Walking through single and paired mutations in a 91-residue minibinder against a SleB-domain cell wall hydrolase

The target is the cell wall hydrolase SleB domain-containing protein from Alphaproteobacteria; the sequence shown may be one domain of it.

Target sequence: MIQFAAQSETTGEVAPLLRPVTCRELIVYARAVDYFGRGQSAETLQALAWVLLNRRRSVGDESAYARPMPGYLGEYDQVDAHLARGLGAMAQALSPGATDPTCGSTRFHHHHECPGWAAHMQLQAIAGSYLFYSQKF

Starting binder sequence: SNDTEAQKREKTKRAVKELKKFLKKNFGITADPETTLKLKMIAREVIEDGLSRDPVIVLVNYLLGRKLGLSADQVKALADAVLEVVRRVNQ

In silico complex, binder last:
Amino acid sequence: MIQFAAQSETTGEVAPLLRPVTCRELIVYARAVDYFGRGQSAETLQALAWVLLNRRRSVGDESAYARPMPGYLGEYDQVDAHLARGLGAMAQALSPGATDPTCGSTRFHHHHECPGWAAHMQLQAIAGSYLFYSQKF
Amino acid sequence: SNDTEAQKREKTKRAVKELKKFLKKNFGITADPETTLKLKMIAREVIEDGLSRDPVIVLVNYLLGRKLGLSADQVKALADAVLEVVRRVNQ
């Protein structure tokens, strides 16, 4: 699938979050970014951080990717390079002036997968092994 | 850099020790175990990736701001302390 990053009118600016990110949410998202981003570039980790935050801004799908994968929730946290990679990506995405490389995407999948929902959404970006989608207008 | 995992852990331990001193001296806060763990997360991340100031402010704000009741200025001061302490342990 060739990249279809539509020429967006957005400058990468994002809507305000519906509610502040909590400490627990930050850690959960960081672990999700690390989990999906294993073997991926820093660029791909940025895209993953953004899609999770964009889903959080969307009340309809907020929990889907933040829902516990069994291995990334809980109390097994070690402060190591894996957690650090995820925290770094999240912190950069939450920084003032950060730009969204996924153009507002709220869903993603590995390029080996063919989920039914992808047919109903707009492909916005490709980063590493992943395809990123937003709602069609 | 090419620090080993053991070197990064040692630098993180030293950084956390200094940051606990900073909290006590400047904010009158004695770090409990949860605060210590969060300082460790922040310090390790800066050691690992060399974050600039704004991402460090984000980490301090989201991991510690509410728990410690920090003002915006205190969050910035702690973030600056993190950057300075990490710079020193890297020398």

Every structure and every effect described here is computed, predicted from sequence and judged at the binding interface, and none has been measured.

Trial 1 is Asp49Asn/Val58Phe, made in the starting design, which is the first incumbent. For this pair, the model expects binding to fall sharply. In the incumbent, Asp49 on binder helix 2 makes only slight contact with target Ala84 and Arg85, while Val58 on helix 3 sits against target Ala91, Leu94 and Ser95. With both mutations, the binder no longer settles into a reliable predicted position. Phenylalanine is much bulkier than valine and may not fit here, but the asparagine, which removes a negative charge, could share the blame. The incumbent stays.

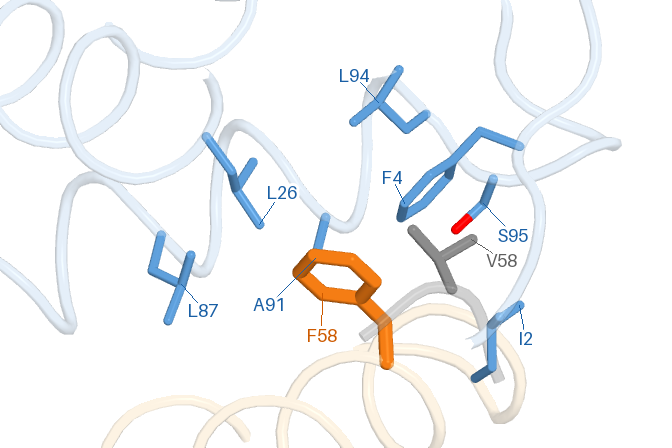
Val58Phe near target residues Ala91, Leu94 and Ser95, with the old side chain in gray, the new one in orange and the target in blue. Dashes in these pictures mark polar contacts in a single prediction; some don't hold up in repeat predictions, and the text doesn't count them.

Trial 2 is Arg44Leu/Glu48Trp. If the binder takes on this pair, its engagement with the target will likely be badly impaired. Both positions are on helix 2: Arg44 lies against target Val79 and Asp80, and Glu48 against target Ala81 and Ala84. The variant has no dependable predicted placement. Leucine gives up a positive charge that suits the negative Asp80, and tryptophan is far larger than glutamate. Either change could be responsible, and the trial cannot separate them. The incumbent is unchanged.

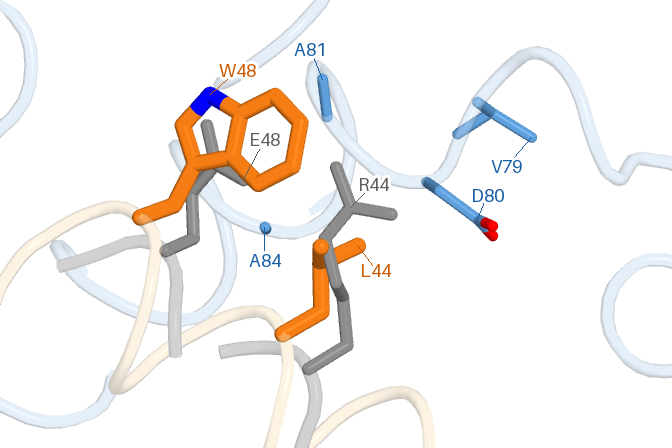
Arg44Leu/Glu48Trp near target residues Val79, Asp80, Ala81 and Ala84.

Trial 3 is Tyr62Ser. One would expect this variant, compared with the incumbent, to bind the target much more weakly. Tyr62, on helix 3, rests its large aromatic ring against target Val21 and Leu94. Serine reaches only lightly toward target Val21, Thr22, Cys23 and Leu26. A likely reason is that so small and polar a side chain offers little to a largely nonpolar surface. The starting design remains the incumbent.

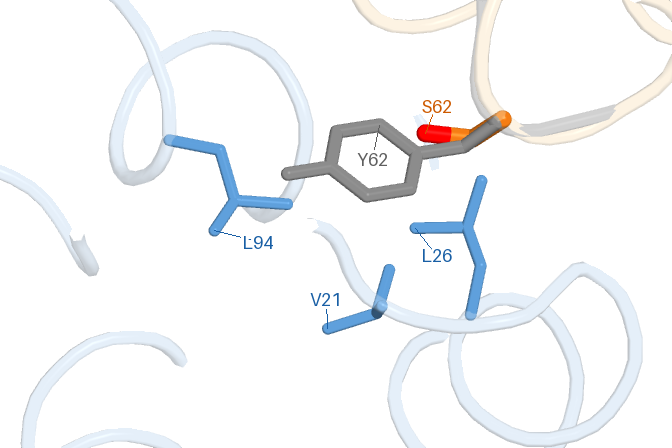
Tyr62Ser near target residues Val21, Leu26 and Leu94.

Trial 4 is Leu59Met. Once this mutation is in the sequence, affinity is predicted to be much lower. Leu59 is on helix 3, nestled against target Leu87 and Ala91. With methionine there, the model finds no trustworthy placement for the binder. Both side chains are nonpolar, so greasiness alone does not satisfy this position; methionine's longer, unbranched shape may fit less well. The mutation is not carried forward.

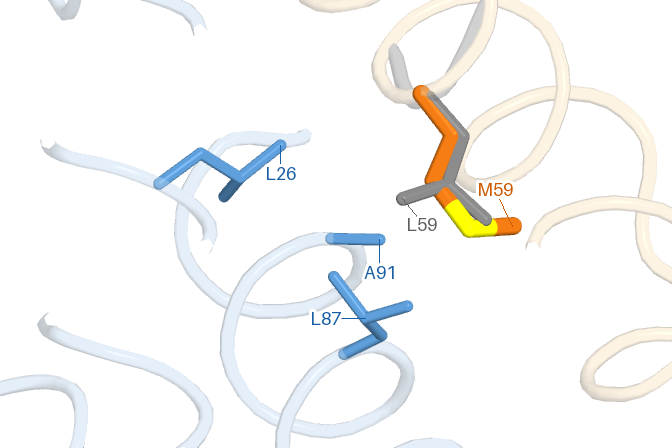
Leu59Met, laid onto the earlier design's pose, near target residues Leu26, Leu87 and Ala91.

Trial 5 is Arg44Ser. For this mutation, the model expects binding to fall sharply. It returns to the helix 2 position that meets target Val79 and Asp80, this time alone. Serine is short and uncharged, and the predicted complex loses its definite arrangement. The inference is that the site benefits from arginine's length, its positive charge near Asp80, or both. The incumbent stays as it was.

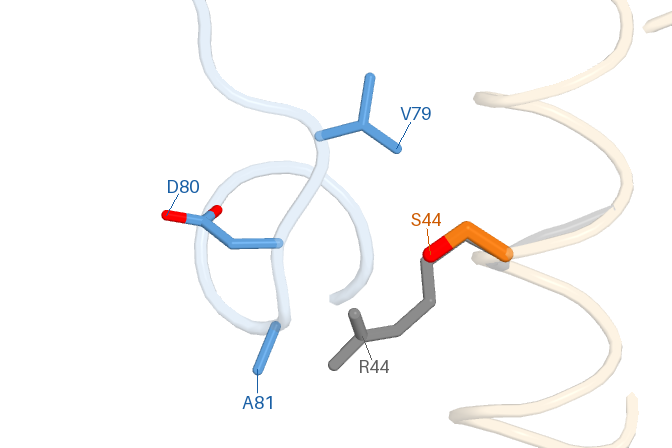
Arg44Ser, laid onto the earlier design's pose, near target residues Val79, Asp80 and Ala81.

Trial 6 is Leu37Gln/Glu45Asp. If the binder takes on this pair, its engagement with the target will likely be badly impaired. Both residues are on helix 2. Leu37 only grazes target Val79, whereas Glu45 lies against target Ala84 and Gly88, and its side chain hydrogen-bonds to the backbone of Gly88. The variant's placement is unreliable. Aspartate keeps the charge but is shorter, so it may not reach as well; glutamine also makes position 37 polar, and the two effects cannot be told apart. The incumbent is kept.

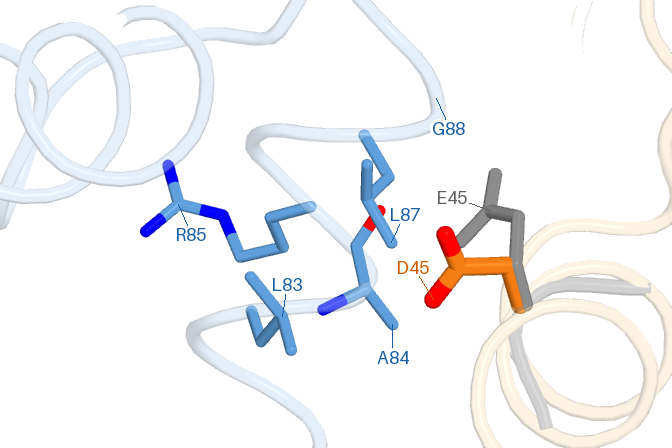
Glu45Asp, laid onto the earlier design's pose, near target residues Leu83, Ala84, Arg85, Leu87 and Gly88.

Trial 7 is Glu5Asn. One would expect this variant, compared with the incumbent, to bind the target more weakly. Glu5 is on helix 1, at the fringe of the interface, where it makes slight contact with target Asp80. Asparagine has no lasting contact with the target. Since Glu5 and Asp80 are both negative, removing one charge might have been expected to help, so the contacts do not explain the predicted loss. The incumbent stands.

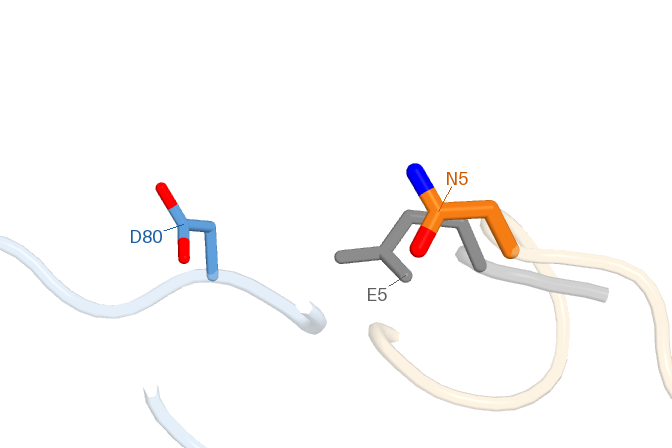
Glu5Asn near target residue Asp80.

Trial 8 is Lys40Arg/Leu51Phe. Once this pair is in the sequence, affinity is predicted to be much lower. Lys40, on helix 2, lies along target Val79; Leu51, in the loop between helices 2 and 3, covers target Gln92. Neither contact survives in a pose that can be trusted. Arginine preserves the positive charge, so the bulkier phenylalanine is a reasonable suspect, though the pairing leaves this unproven. Neither mutation is carried forward.

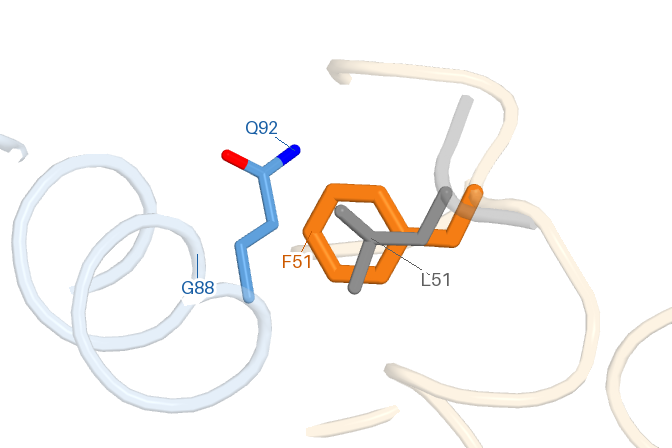
Leu51Phe, laid onto the earlier design's pose, near target residues Gly88 and Gln92.

Trial 9 is Glu48Asp/Tyr62Phe. For this pair, the model expects binding to fall sharply. Glu48 on helix 2 touches target Ala81 and Ala84, and Tyr62 on helix 3 touches target Val21 and Leu94. Both replacements are conservative: aspartate is a shorter acid, and phenylalanine is tyrosine without its hydroxyl. Even so, the predicted complex loses its clear arrangement. The loss of length or of the polar group may matter, but the contacts do not say which. The incumbent remains the starting design.

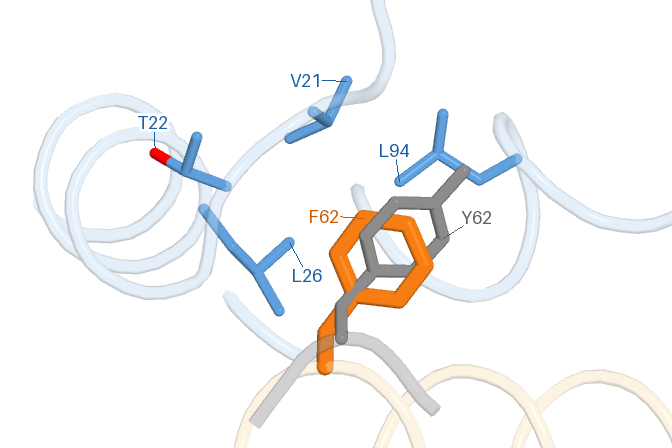
Tyr62Phe near target residues Val21, Thr22, Leu26 and Leu94.

Trial 10 is Glu45Met. If the binder takes on this mutation, its engagement with the target will likely be impaired. Glu45 contacts target Ala84 and Gly88 and hydrogen-bonds through its side chain to the Gly88 backbone. Methionine instead lies against target Leu87 and Gly88, and binder Leu37 gains a contact with target Tyr76. Methionine cannot replace the charged group's hydrogen bond, which may cost more than the new nonpolar contacts return. The incumbent stays.

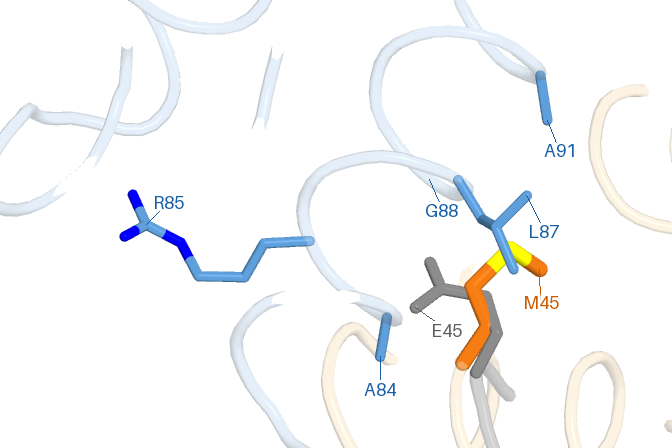
Glu45Met near target residues Ala84, Arg85, Leu87, Gly88 and Ala91.

Trial 11 is Asp54Gln. One would expect this variant, compared with the incumbent, to bind the target more weakly. Asp54 is at the start of helix 3, against target Pro96, and glutamine keeps that same contact. The contact list therefore does not account for the result. What does change is that a negative charge is lost and the side chain grows longer, and either might matter. The incumbent is unchanged.

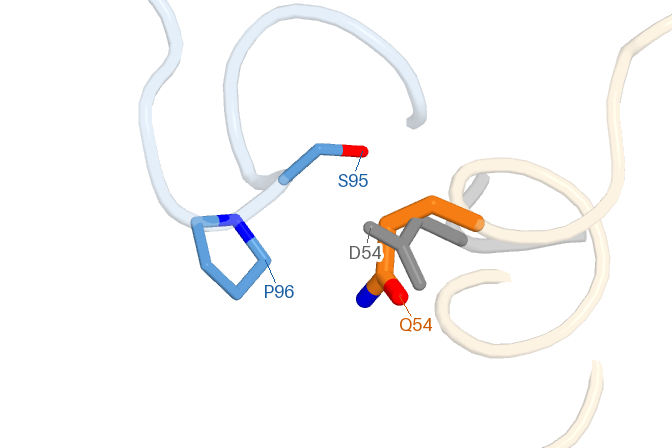
Asp54Gln near target residues Ser95 and Pro96.

Trial 12 is Tyr62Thr. Once this mutation is in the sequence, affinity is predicted to be much higher. Tyrosine's contacts with target Val21 and Leu94 give way to a threonine contact with target Leu26. Elsewhere, binder Leu37 and Met41, both on helix 2, now meet target Tyr76. Threonine is nearly as small as serine but carries an extra methyl group, which may suit nonpolar Leu26. Tyr62Thr is carried forward, and this design becomes the new incumbent.

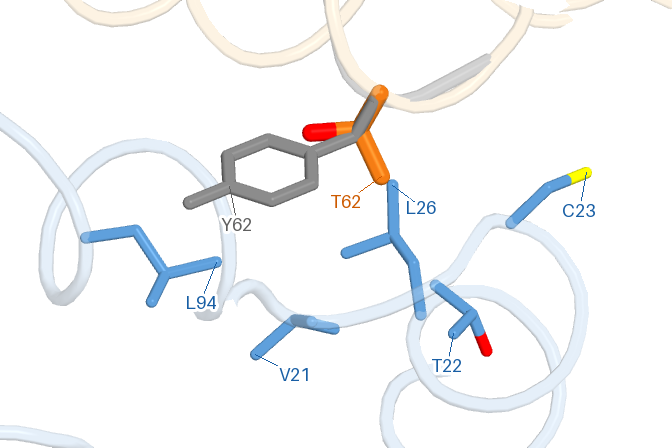
Tyr62Thr near target residues Val21, Thr22, Cys23, Leu26 and Leu94.

Trial 13 is Arg44Ala/Leu51Ile, made in the Thr62 design. For this pair, the model expects binding to fall. Arg44's contacts with target Val79 and Asp80 shrink to a light touch on Ala84. At position 51, leucine meets target Gly88 and Gln92, but isoleucine keeps only Gln92. Binder Met41 also loses target Tyr76. Losing arginine's length and charge fits the result, though isoleucine may contribute. The incumbent keeps Arg44 and Leu51.

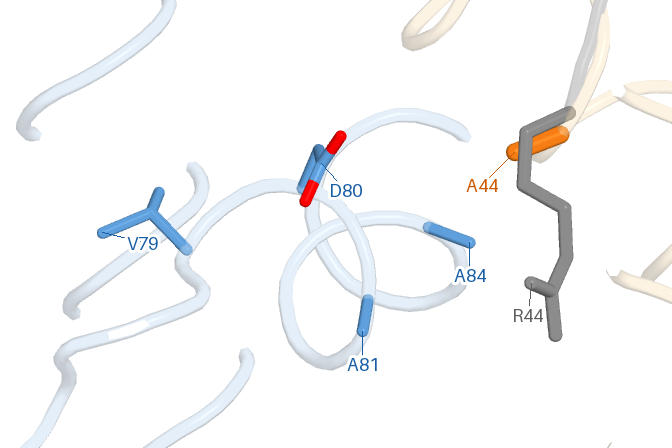
Arg44Ala near target residues Val79, Asp80, Ala81 and Ala84.

Trial 14 is Arg66Asp. If the binder takes on this mutation, its engagement with the target will likely be impaired. Position 66 is on helix 3, and neither arginine nor aspartate there has a lasting contact with the target. The contacts cannot explain the outcome. The mutation does reverse a charge, which can act over some distance or disturb the binder itself, but that is only a possibility. The incumbent stays.

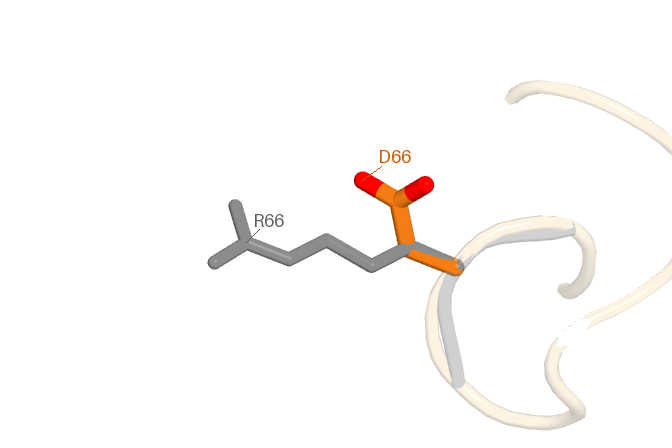
Arg66Asp, with the old binder laid onto the new pose; no target residue is close enough to be drawn.

Trial 15 is Lys38Ser/Leu63Glu. One would expect this variant, compared with the incumbent, to bind the target much more weakly. Lys38 on helix 2 makes only slight contact with target Cys23, while Leu63 on helix 3 is set against target Cys23, Leu26 and Ile27. The variant has no dependable position. Placing a charged glutamate against those nonpolar residues is a plausible cause, although Lys38Ser is not tested separately. Neither mutation is kept.

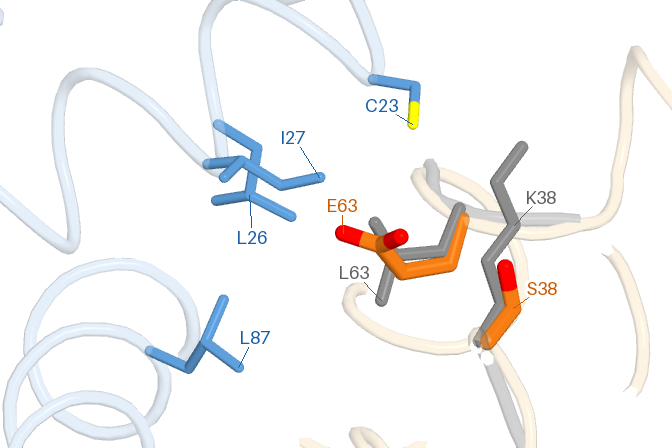
Lys38Ser/Leu63Glu, laid onto the earlier design's pose, near target residues Cys23, Leu26, Ile27 and Leu87.

Trial 16 is Asp54Tyr/Leu59Val. Once this pair is in the sequence, affinity is predicted to be much lower. Both positions are on helix 3: Asp54 meets target Pro96, and Leu59 meets target Leu87 and Ala91. The predicted arrangement becomes unreliable. Valine is smaller than leucine and may fill the space poorly, while tyrosine is larger than aspartate and lacks its charge. The pair does not show which matters more. The incumbent is retained.

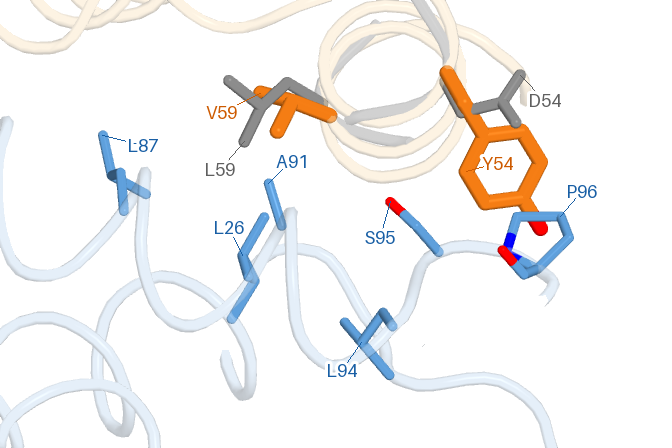
Asp54Tyr/Leu59Val, laid onto the earlier design's pose, near target residues Leu26, Leu87, Ala91, Leu94, Ser95 and Pro96.

Trial 17 is Thr62Met. For this mutation, the model expects binding to fall. Threonine contacts target Leu26 alone; methionine contacts Leu26 as well as Val21 and Leu94. More nonpolar contact comes with a weaker prediction, so the contacts do not explain the outcome. Methionine's greater size may carry a cost, in keeping with the gain seen when tyrosine gave way to threonine. Thr62 stays in the incumbent.

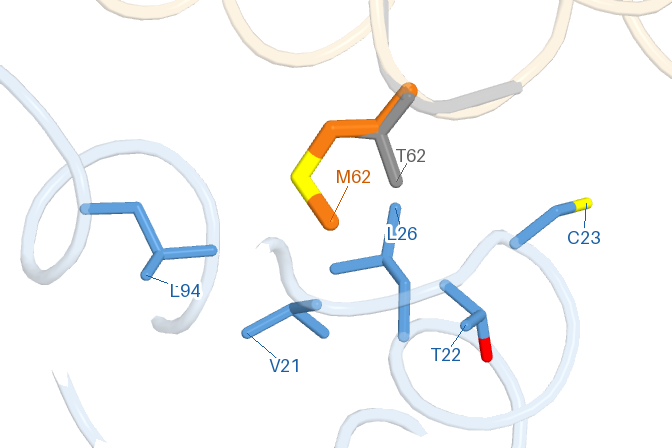
Thr62Met near target residues Val21, Thr22, Cys23, Leu26 and Leu94.

Trial 18 is Arg44Tyr. If the binder takes on this mutation, its engagement with the target will likely be impaired. Tyrosine holds on to target Val79 and Asp80 and adds Ala81 and Ala84. Meanwhile, binder Lys40 loses its contact with Val79, and binder Glu48 loses Ala81. The bulky ring may crowd these neighbours, and it lacks the positive charge that suits Asp80. Arg44 remains in the incumbent.

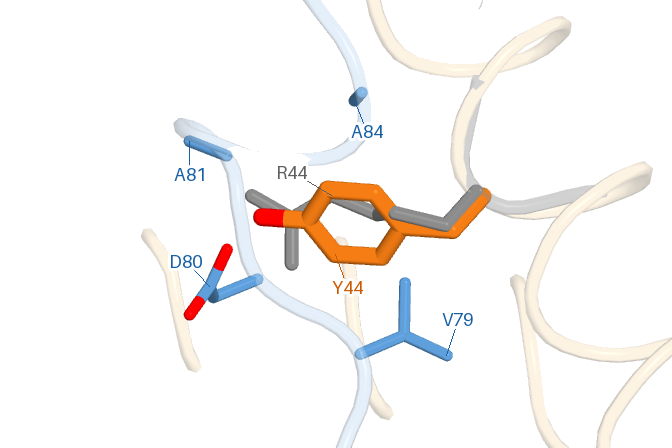
Arg44Tyr near target residues Val79, Asp80, Ala81 and Ala84.

Trial 19 is Lys38Met/Glu45Ala. One would expect this variant, compared with the incumbent, to bind the target more tightly. Lys38 only skims target Cys23, whereas Met38 lies firmly against Cys23 and Ile27. At position 45, glutamate's contacts with target Ala84, Leu87 and Gly88 and its hydrogen bond to the Gly88 backbone are replaced by alanine's light touch on Ala84 and Leu87. Binder Met41 gains target Val79. The nonpolar methionine may more than repay what position 45 gives up, but the two mutations are not separated. Both are carried forward.

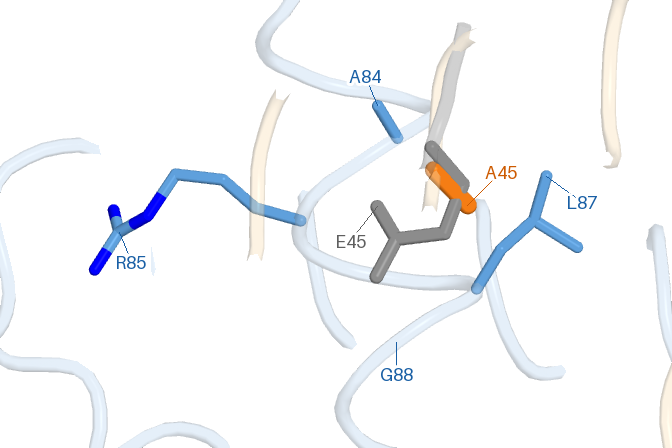
Glu45Ala near target residues Ala84, Arg85, Leu87 and Gly88.

The best design overall is therefore the starting sequence with Tyr62Thr, Lys38Met and Glu45Ala. Its predicted binding is much stronger than the starting design's, and its modelled interface is well defined.

Final binder sequence: SNDTEAQKREKTKRAVKELKKFLKKNFGITADPETTLMLKMIARAVIEDGLSRDPVIVLVNTLLGRKLGLSADQVKALADAVLEVVRRVNQ

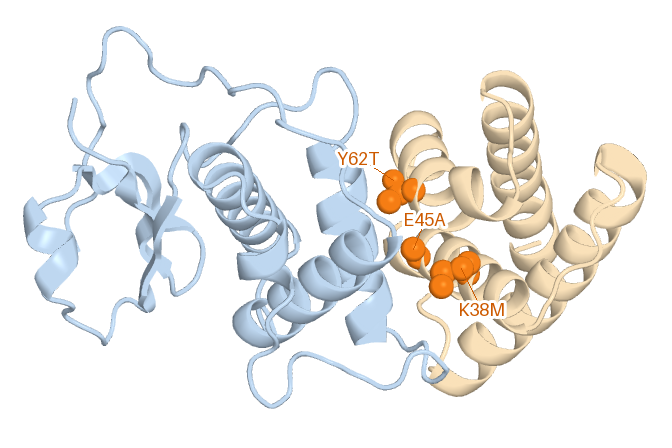
The whole final complex, with the target in pale blue, the binder in pale orange and the side chains that differ from the start as orange spheres.

What this target wants, as far as the predictions go, is a two-helix face that is mostly nonpolar, with charge at a few places. On helix 3, they favor leucine at 59, against target Leu87 and Ala91: methionine alone is much worse, and valine fails in a pair. Leucine at 63 and valine at 58 also belong to this nonpolar face, though glutamate at 63 and phenylalanine at 58 were tried only alongside other mutations. Position 62 favors a small side chain with some nonpolar character. Threonine does best; serine and methionine each do worse, and phenylalanine does poorly in a pair.

On helix 2, the predictions favor arginine at 44, beside target Val79 and Asp80. Serine and tyrosine are each worse alone, and leucine and alanine are worse in pairs, so both length and positive charge seem worth keeping. Met41 reaches target Ile27, Tyr76, Val79, Leu83 and Leu87 in the final design, and was never mutated. Methionine at 38 looks useful against target Cys23 and Ile27, but its benefit was seen only together with Glu45Ala. Position 45 is less settled: methionine is worse alone and aspartate is worse in a pair, while alanine is acceptable at least beside Met38.

The loop leucine at 51 and the acid at 54 are best left alone, with the caution that every change at 51 was paired. It is also wise to avoid assuming that residues with little or no contact are free to change, since Glu5Asn and Arg66Asp are both predicted to weaken binding. Nor does adding contacts guarantee a gain: Thr62Met and Arg44Tyr each touch more of the target and are still predicted to bind less well.